# Side-chain chemistry of a minibinder against a Gluconobacter Secretin/TonB domain protein

A surface that mixes nonpolar side chains with charged groups and exposed backbone poses a double problem. A binder must cover the nonpolar parts closely, yet repay each polar group it shields for the loss of water. The Secretin/TonB short N-terminal domain-containing protein from Gluconobacter offers such a site, assembled from loops, strands and helices.

The target sequence is: MLRIETKALAAAVAELARKTKCPVLVDEELLRGGKSIAIAGVYTPREALIRLLGNAELDVVETVQGLAVMPVSYRAAHCMDHAERM

The starting design is a helical minibinder of 93 residues: SSMLDFFAEQFKELMKEYEKTGSEFDLGKIISLLIIATIYLIEGTEKAIEMVKREIVLIENLIKFVGSKKMIEKFEESKELLNFILSKLEEEQ

Predicted starting complex, target first:
Amino acid sequence: MLRIETKALAAAVAELARKTKCPVLVDEELLRGGKSIAIAGVYTPREALIRLLGNAELDVVETVQGLAVMPVSYRAAHCMDHAERM
Amino acid sequence: SSMLDFFAEQFKELMKEYEKTGSEFDLGKIISLLIIATIYLIEGTEKAIEMVKREIVLIENLIKFVGSKKMIEKFEESKELLNFILSKLEEEQ
């Protein structure tokens, strides 16, 4: 059972990492000014992080080191680059 | 074994750095080392090599996407550690 109350997004991410013992690898600038929703339930660390990030246009990639966070718009640009090669 | 001595030495060095910085990236290095060591012990050298190679490729791809100089530098450090571990595992084959 994981419970994290609404707070500044950086603080919520830090609490998630502490509670799950899974590092979150993120440039803190991506979290600045954001606010998390409250979460409560049974989640994997990745599922919980995706919920905390909400619609922040961030994506989560699992690595052996932890959860890497990156902008979703970068992936969209990468997909367009692939299509342009055609 | 010399491979277990290597893991122990790397753990000590990474723990010293983590104690100084408190960085999630430094903790991530420790976690990756422990997972690699576990795979080495349970599944053997070849499986550990396969896992390390997959992780290096993943990190190389992540570096292309993260968009931040700080993140690129941190993932480059992680890749350096993984390459060091890989070379030691390959010496054992």

All structures and binding changes here are computed predictions, not measurements. Each variant is made from, and compared with, the best design so far, called the template. Mutated positions always belong to the binder.

## K to E at position 64

If K to E at position 64 is introduced, the predicted verdict for binding is essentially no change. Neither side chain at this helix 3 position keeps a steady contact with the target, which probably explains why reversing the charge matters so little. The starting design remains the template.

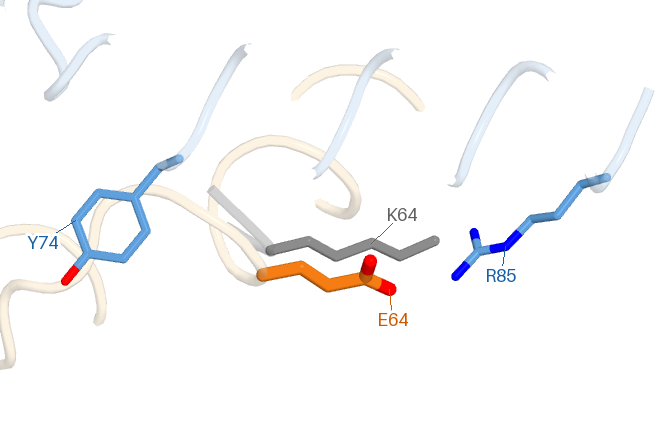
K to E at position 64 with target Y74 and R85; close-ups show the old side chain in gray, the new one in orange and target residues in blue. These views use one predicted model apiece and draw its polar contacts as dashes; the text follows the consensus of the predictions, so the two can differ.

## G to Y at position 28 and S to D at position 78

The form with G to Y at position 28 and S to D at position 78 is predicted to grip the target far less tightly. In the template, G28 grazes target P23 and Q65, and binder S78 hydrogen-bonds to that same glutamine. The variant has no reliable pose and is dropped. Tyrosine may not fit where glycine sits, but the two effects cannot be separated.

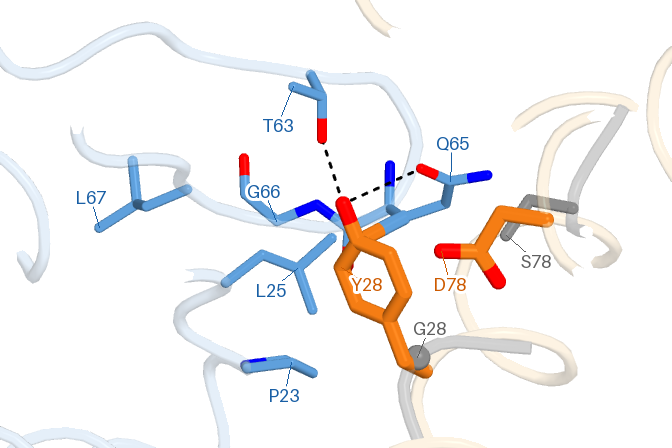
G to Y at position 28 and S to D at position 78, with target P23, L25, T63 and Q65.

## K to R at position 29 and L to P at position 62

On this prediction, K to R at position 29 with L to P at position 62 would make binding much weaker. Binder K29 only brushes target Q65, whereas binder L62 rests against target V61 and M70. Proline, which lacks a backbone NH, could distort helix 3 and is the likelier cause, though no dependable pose is available to check. The template stands.

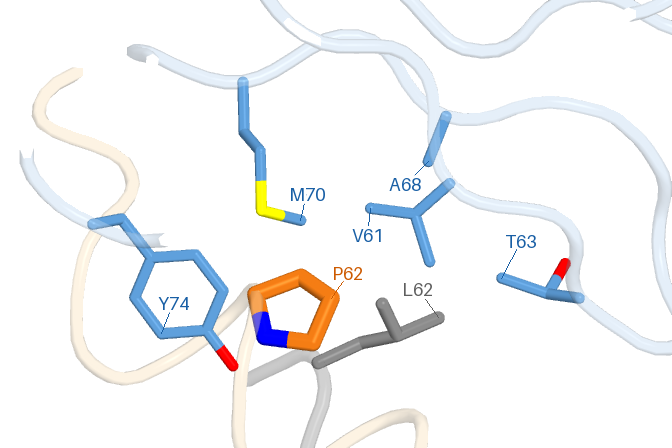
L to P at position 62, with target V61, T63, A68, M70 and Y74.

## N to D at position 61

N to D at position 61, applied to this binder, yields a tighter predicted binder. The asparagine has no lasting target contact, while the aspartate hydrogen-bonds to target H78, plausibly because a carboxylate is the stronger acceptor. The gain comes despite some lost packing, including that of binder M51 against target V64 and binder M71 against target L25. D61 joins the template.

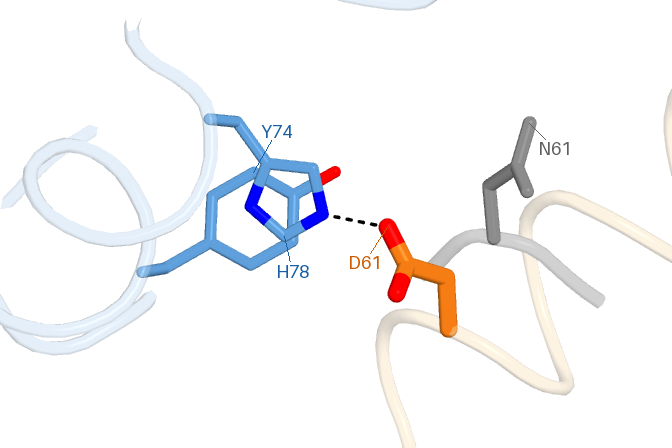
N to D at position 61, with target Y74 and H78.

## G to T at position 28

With G to T at position 28 in place, predicted binding falls sharply. The glycine lightly touches target P23, V64 and Q65, and the threonine variant cannot be placed with confidence. This lone mutation suggests that helix 2 approaches too closely here to admit a branched side chain. G28 stays.

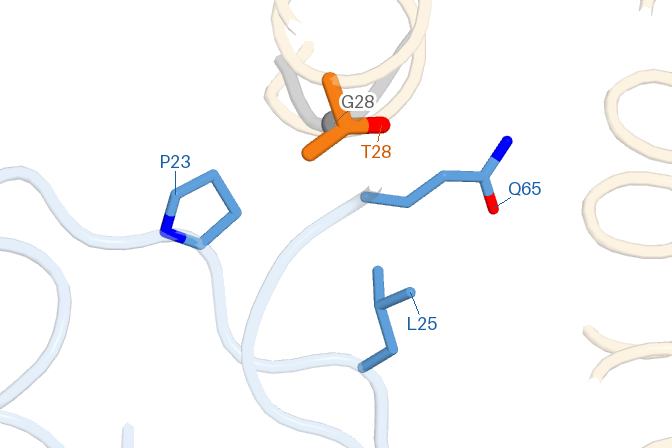
G to T at position 28, with target P23, L25 and Q65.

## G to N at position 28 and M to K at position 71

If G to N at position 28 and M to K at position 71 are introduced, the computed verdict is severe impairment. Binder M71 lies against target V26 and D27 in the template, but the variant's contacts are unresolved. Crowding at position 28 would fit all the replacements tried there, although the lysine may also contribute. Neither mutation is kept.

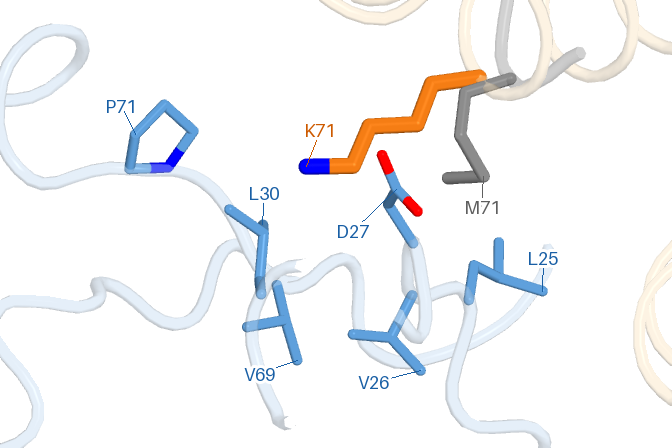
M to K at position 71, laid onto the earlier design's pose, with target L25, V26 and D27.

## E to L at position 24 and I to V at position 35

The form with E to L at position 24 and I to V at position 35 is expected to hold the target far more loosely. Binder E24 touches target P23 and hydrogen-bonds to the backbone of target V24, while binder I35 meets target V64. A leucine side chain cannot make that bond, and valine has less reach than isoleucine. Either could matter, and no trustworthy pose emerges. The template is unchanged.

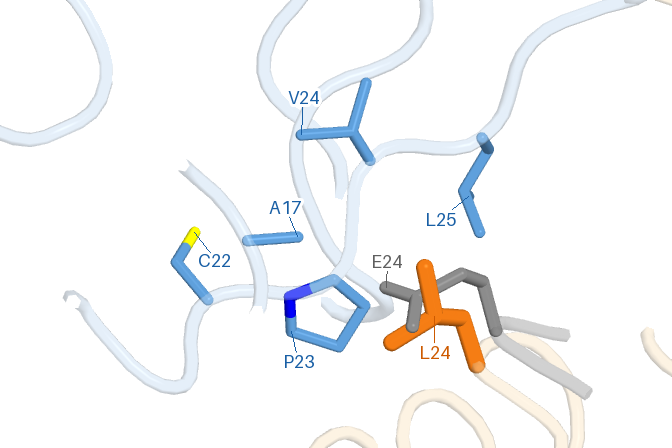
E to L at position 24, with target P23, V24 and L25.

## S to V at position 32

On this prediction, S to V at position 32 would leave binding about the same. Both residues contact target V64 and Q65, and binder M51 regains target V64 without evident benefit. This template seems to accept either small side chain, and serine is retained.

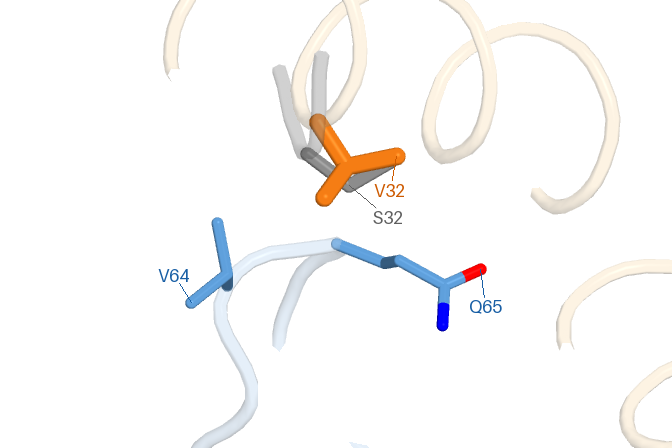
S to V at position 32, with target V64 and Q65.

## L to W at position 27 and I to N at position 31

L to W at position 27 and I to N at position 31, applied together, yield a tighter modelled binder. Both original residues contact only target P23. The broad indole now spreads across target A17, K21, C22 and P23, while the asparagine touches target P23 and Q65 and hydrogen-bonds to the backbone of V64. Binder S32 also gains a backbone-to-backbone bond with target V64, though it and binder E24 lose some packing. Wider coverage and new polar pairing may both help, and both mutations enter the template.

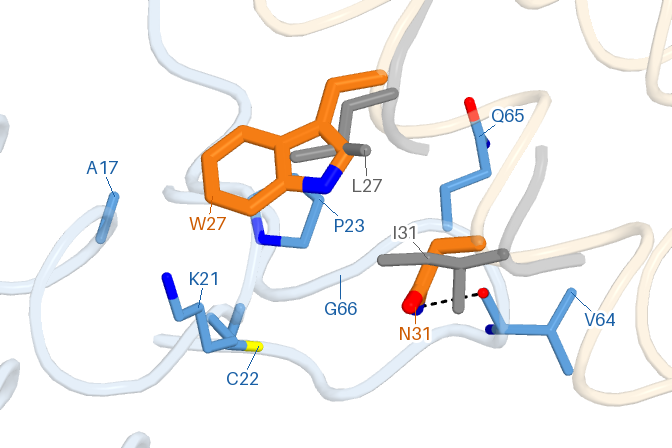
L to W at position 27 and I to N at position 31, with target A17, K21, C22, P23, V64 and Q65.

## L to I at position 62

With L to I at position 62 in place, predicted binding stays roughly level. Leucine reaches target V61, M70 and Y74, whereas isoleucine keeps only M70. Binder D61 loses its bond to target H78 and binder F65 loses some packing, while binder F75 gains target L25. The contacts do not readily explain why these losses cost so little. The template keeps leucine.

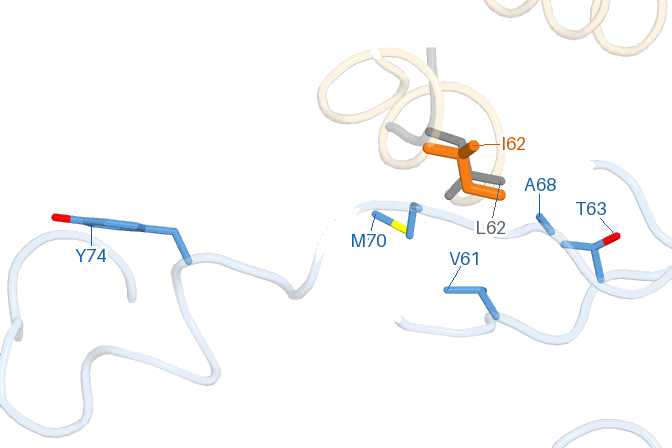
L to I at position 62, with target V61, M70 and Y74.

## W to F at position 27

If W to F at position 27 is introduced, the predicted verdict is impairment. The smaller ring still meets target K21 and P23 but no longer reaches A17 or C22. Aromatic character alone therefore seems insufficient to replace the larger indole, and W27 is retained.

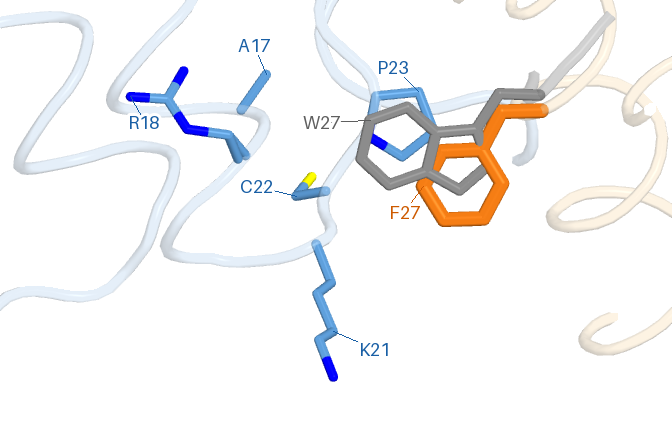
W to F at position 27, with target A17, K21, C22 and P23.

## I to L at position 35

The form with I to L at position 35 grips the target less tightly in the model. Both isomers contact target V64, but binder W27 loses target A17 and C22. The altered branching may shift how helix 2 sits, with effects two turns away. Isoleucine stays.

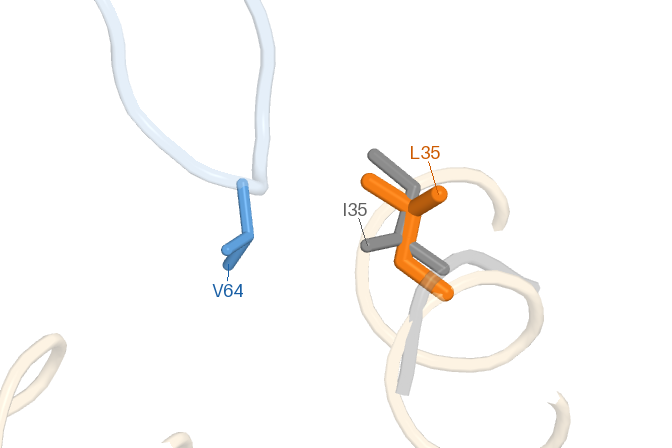
I to L at position 35, with target V64.

## F to Y at position 25 and L to M at position 62

On this prediction, F to Y at position 25 with L to M at position 62 would make binding stronger. Tyrosine lies against target L25 as phenylalanine does. The flexible methionine keeps target V61, M70 and Y74 and adds T63 and A68, which suggests, without isolating it, a contribution from position 62. Elsewhere, binder S32 adds a bond to the target V64 backbone and binder F75 meets target L25 and Q65. Binder W27 loses target A17 and C22, and binder D61 loses its hydrogen bond. Both mutations are carried forward.

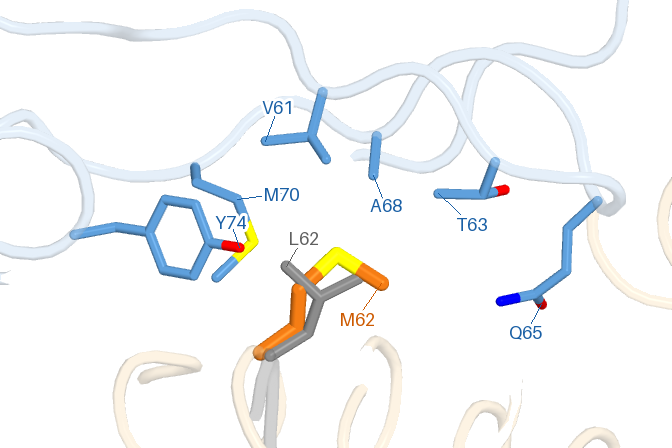
L to M at position 62, with target V61, T63, A68, M70 and Y74.

## E to K at position 24

E to K at position 24, applied to this template, yields a tighter predicted binder. Glutamate hydrogen-bonds to the backbone of target V24. Lysine instead lies along target L25, bonds to the backbone of V26 and forms a salt bridge with E28, so its long chain and positive tip appear to suit this acidic stretch. Binder W27 also recovers target A17 and C22. K24 joins the template.

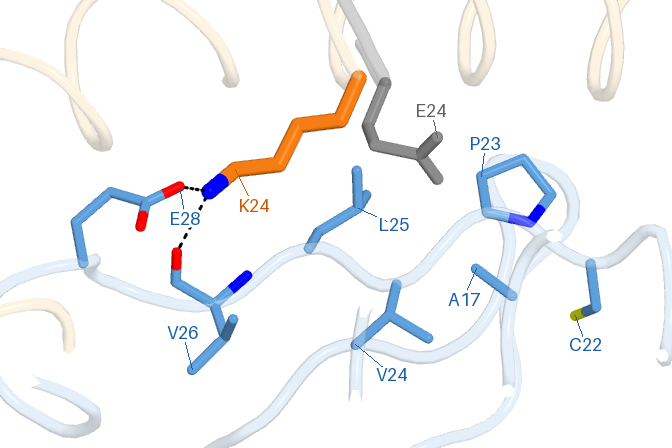
E to K at position 24, with target V24, L25, V26 and E28.

## K to E at position 24 and M to Y at position 51

With K to E at position 24 and M to Y at position 51 in place, computed binding falls steeply. Glutamate returns to the target V24 backbone, giving up the lysine's contacts, including the salt bridge. Tyrosine touches target V64 as methionine does. Binder Y25 gains a bond to the target V26 backbone, but binder S32 loses bonds to the target backbone at V64 and Q65. The reversal probably explains part of the loss, and the bulkier residue 51 may add to it. The variant is discarded.

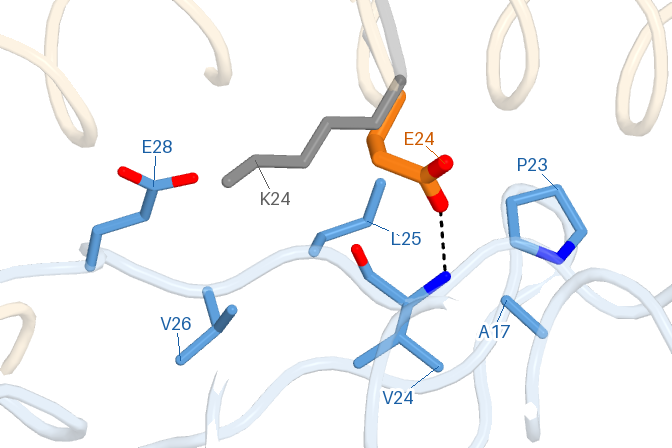
K to E at position 24, with target P23, V24, L25, V26 and E28.

## M to E at position 62

If M to E at position 62 is introduced, the expected verdict is a large impairment. Methionine sits among target V61, T63, A68, M70 and Y74, while the glutamate variant finds no convincing pose. Burying a carboxylate in this largely nonpolar patch would likely cost hydration with little return. M62 stays.

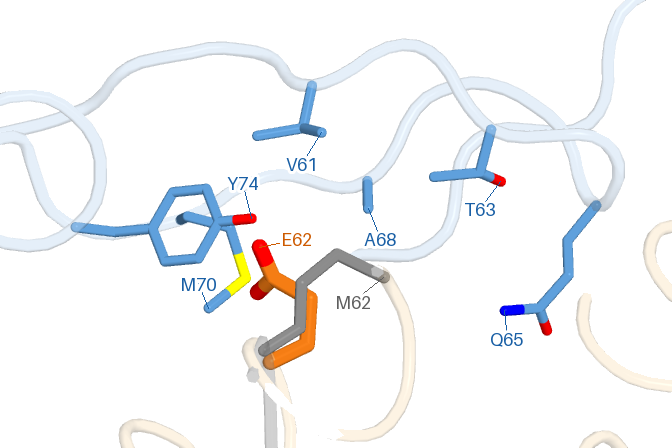
M to E at position 62, laid onto the earlier design's pose, with target V61, T63, A68, M70 and Y74.

## N to L at position 31 and S to I at position 78

The form with N to L at position 31 and S to I at position 78 is predicted to grip far less tightly. Leucine keeps target P23 but loses Q65 and the bond to the V64 backbone, and isoleucine replaces a hydrogen bond to target Q65 with simple contact. Binder K24 also loses its hydrogen bond and salt bridge. Polar target groups left without partners may be the cause, though neither mutation is tested alone. The template stands.

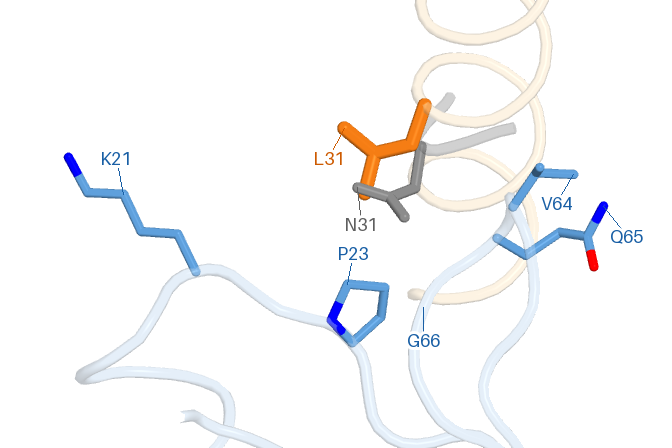
N to L at position 31, with target P23, V64 and Q65.

## F to Y at position 65

On this prediction, F to Y at position 65 would make binding little different. Both rings contact target P71, S73 and Y74, although tyrosine loses H78. The added hydroxyl makes no hydrogen bond to the target, which may be why it brings no benefit. Phenylalanine is kept.

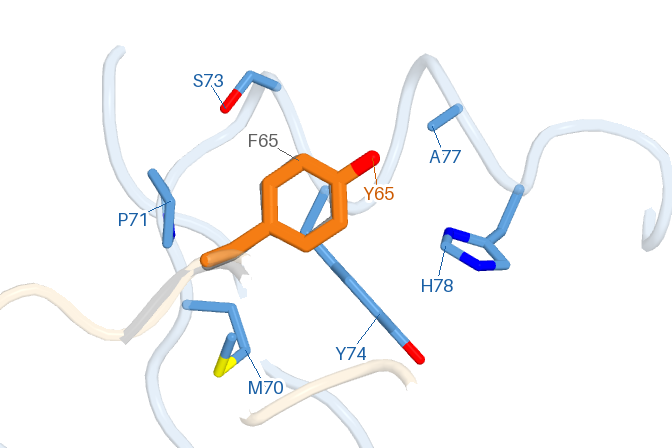
F to Y at position 65, with target P71, S73, Y74 and H78.

## L to V at position 58

L to V at position 58, applied to this binder, yields a design predicted to be about equivalent to the template. Leucine rests against target V61 and T63, whereas valine only skims T63 and Y74, and binder E55 also loses target T63. This packing apparently contributes little. The mutation is not adopted.

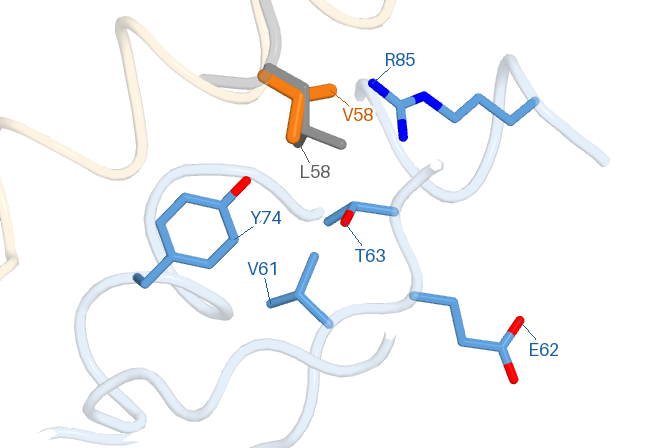
L to V at position 58, with target V61, T63 and Y74.

## The resulting design and what the target wants

The best design is the variant that introduces E to K at position 24. It differs from the start at K24, Y25, W27, N31, D61 and M62, and is predicted to bind far better, through a confidently modelled interface.

Its sequence is: SSMLDFFAEQFKELMKEYEKTGSKYDWGKINSLLIIATIYLIEGTEKAIEMVKREIVLIEDMIKFVGSKKMIEKFEESKELLNFILSKLEEEQ

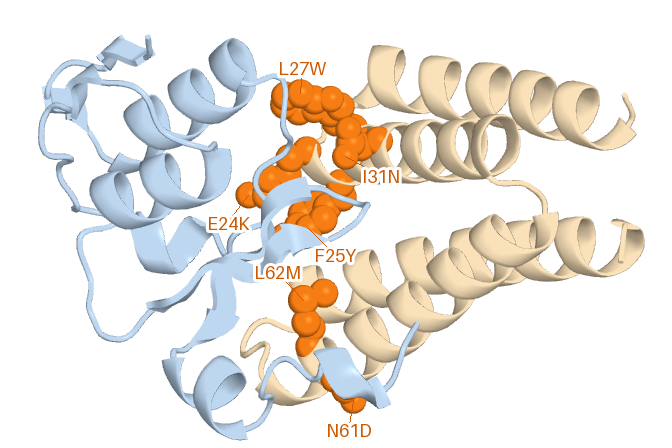
The whole final complex, with the target in pale blue, the binder in pale orange and side chains that differ from the start as orange spheres.

On binder helix 2, the predictions favor lysine at position 24 to reach target V26 and E28, a broad tryptophan at 27 over target P23 and its neighbours, and glycine at 28. Around target V64 and Q65, they favor a combination of hydrogen bonding, supplied by binder N31, S32, E55 and S78, and nonpolar contact, with isoleucine preferred to leucine at 35.

On helix 3, they favor a nonpolar residue at 62 facing target V61 and M70, with methionine covering the most surface. Aspartate is preferred to asparagine at 61, although its hydrogen bond to target H78 does not persist in the final design. Binder positions 32, 58, 64 and 65 tolerate the mutations tried.

The predictions argue against a side chain at 28, a smaller ring at 27 and a negative charge at 24 or 62. Less certainly, because the evidence comes from paired mutations, they also disfavor proline at 62 and nonpolar replacements at 31 and 78.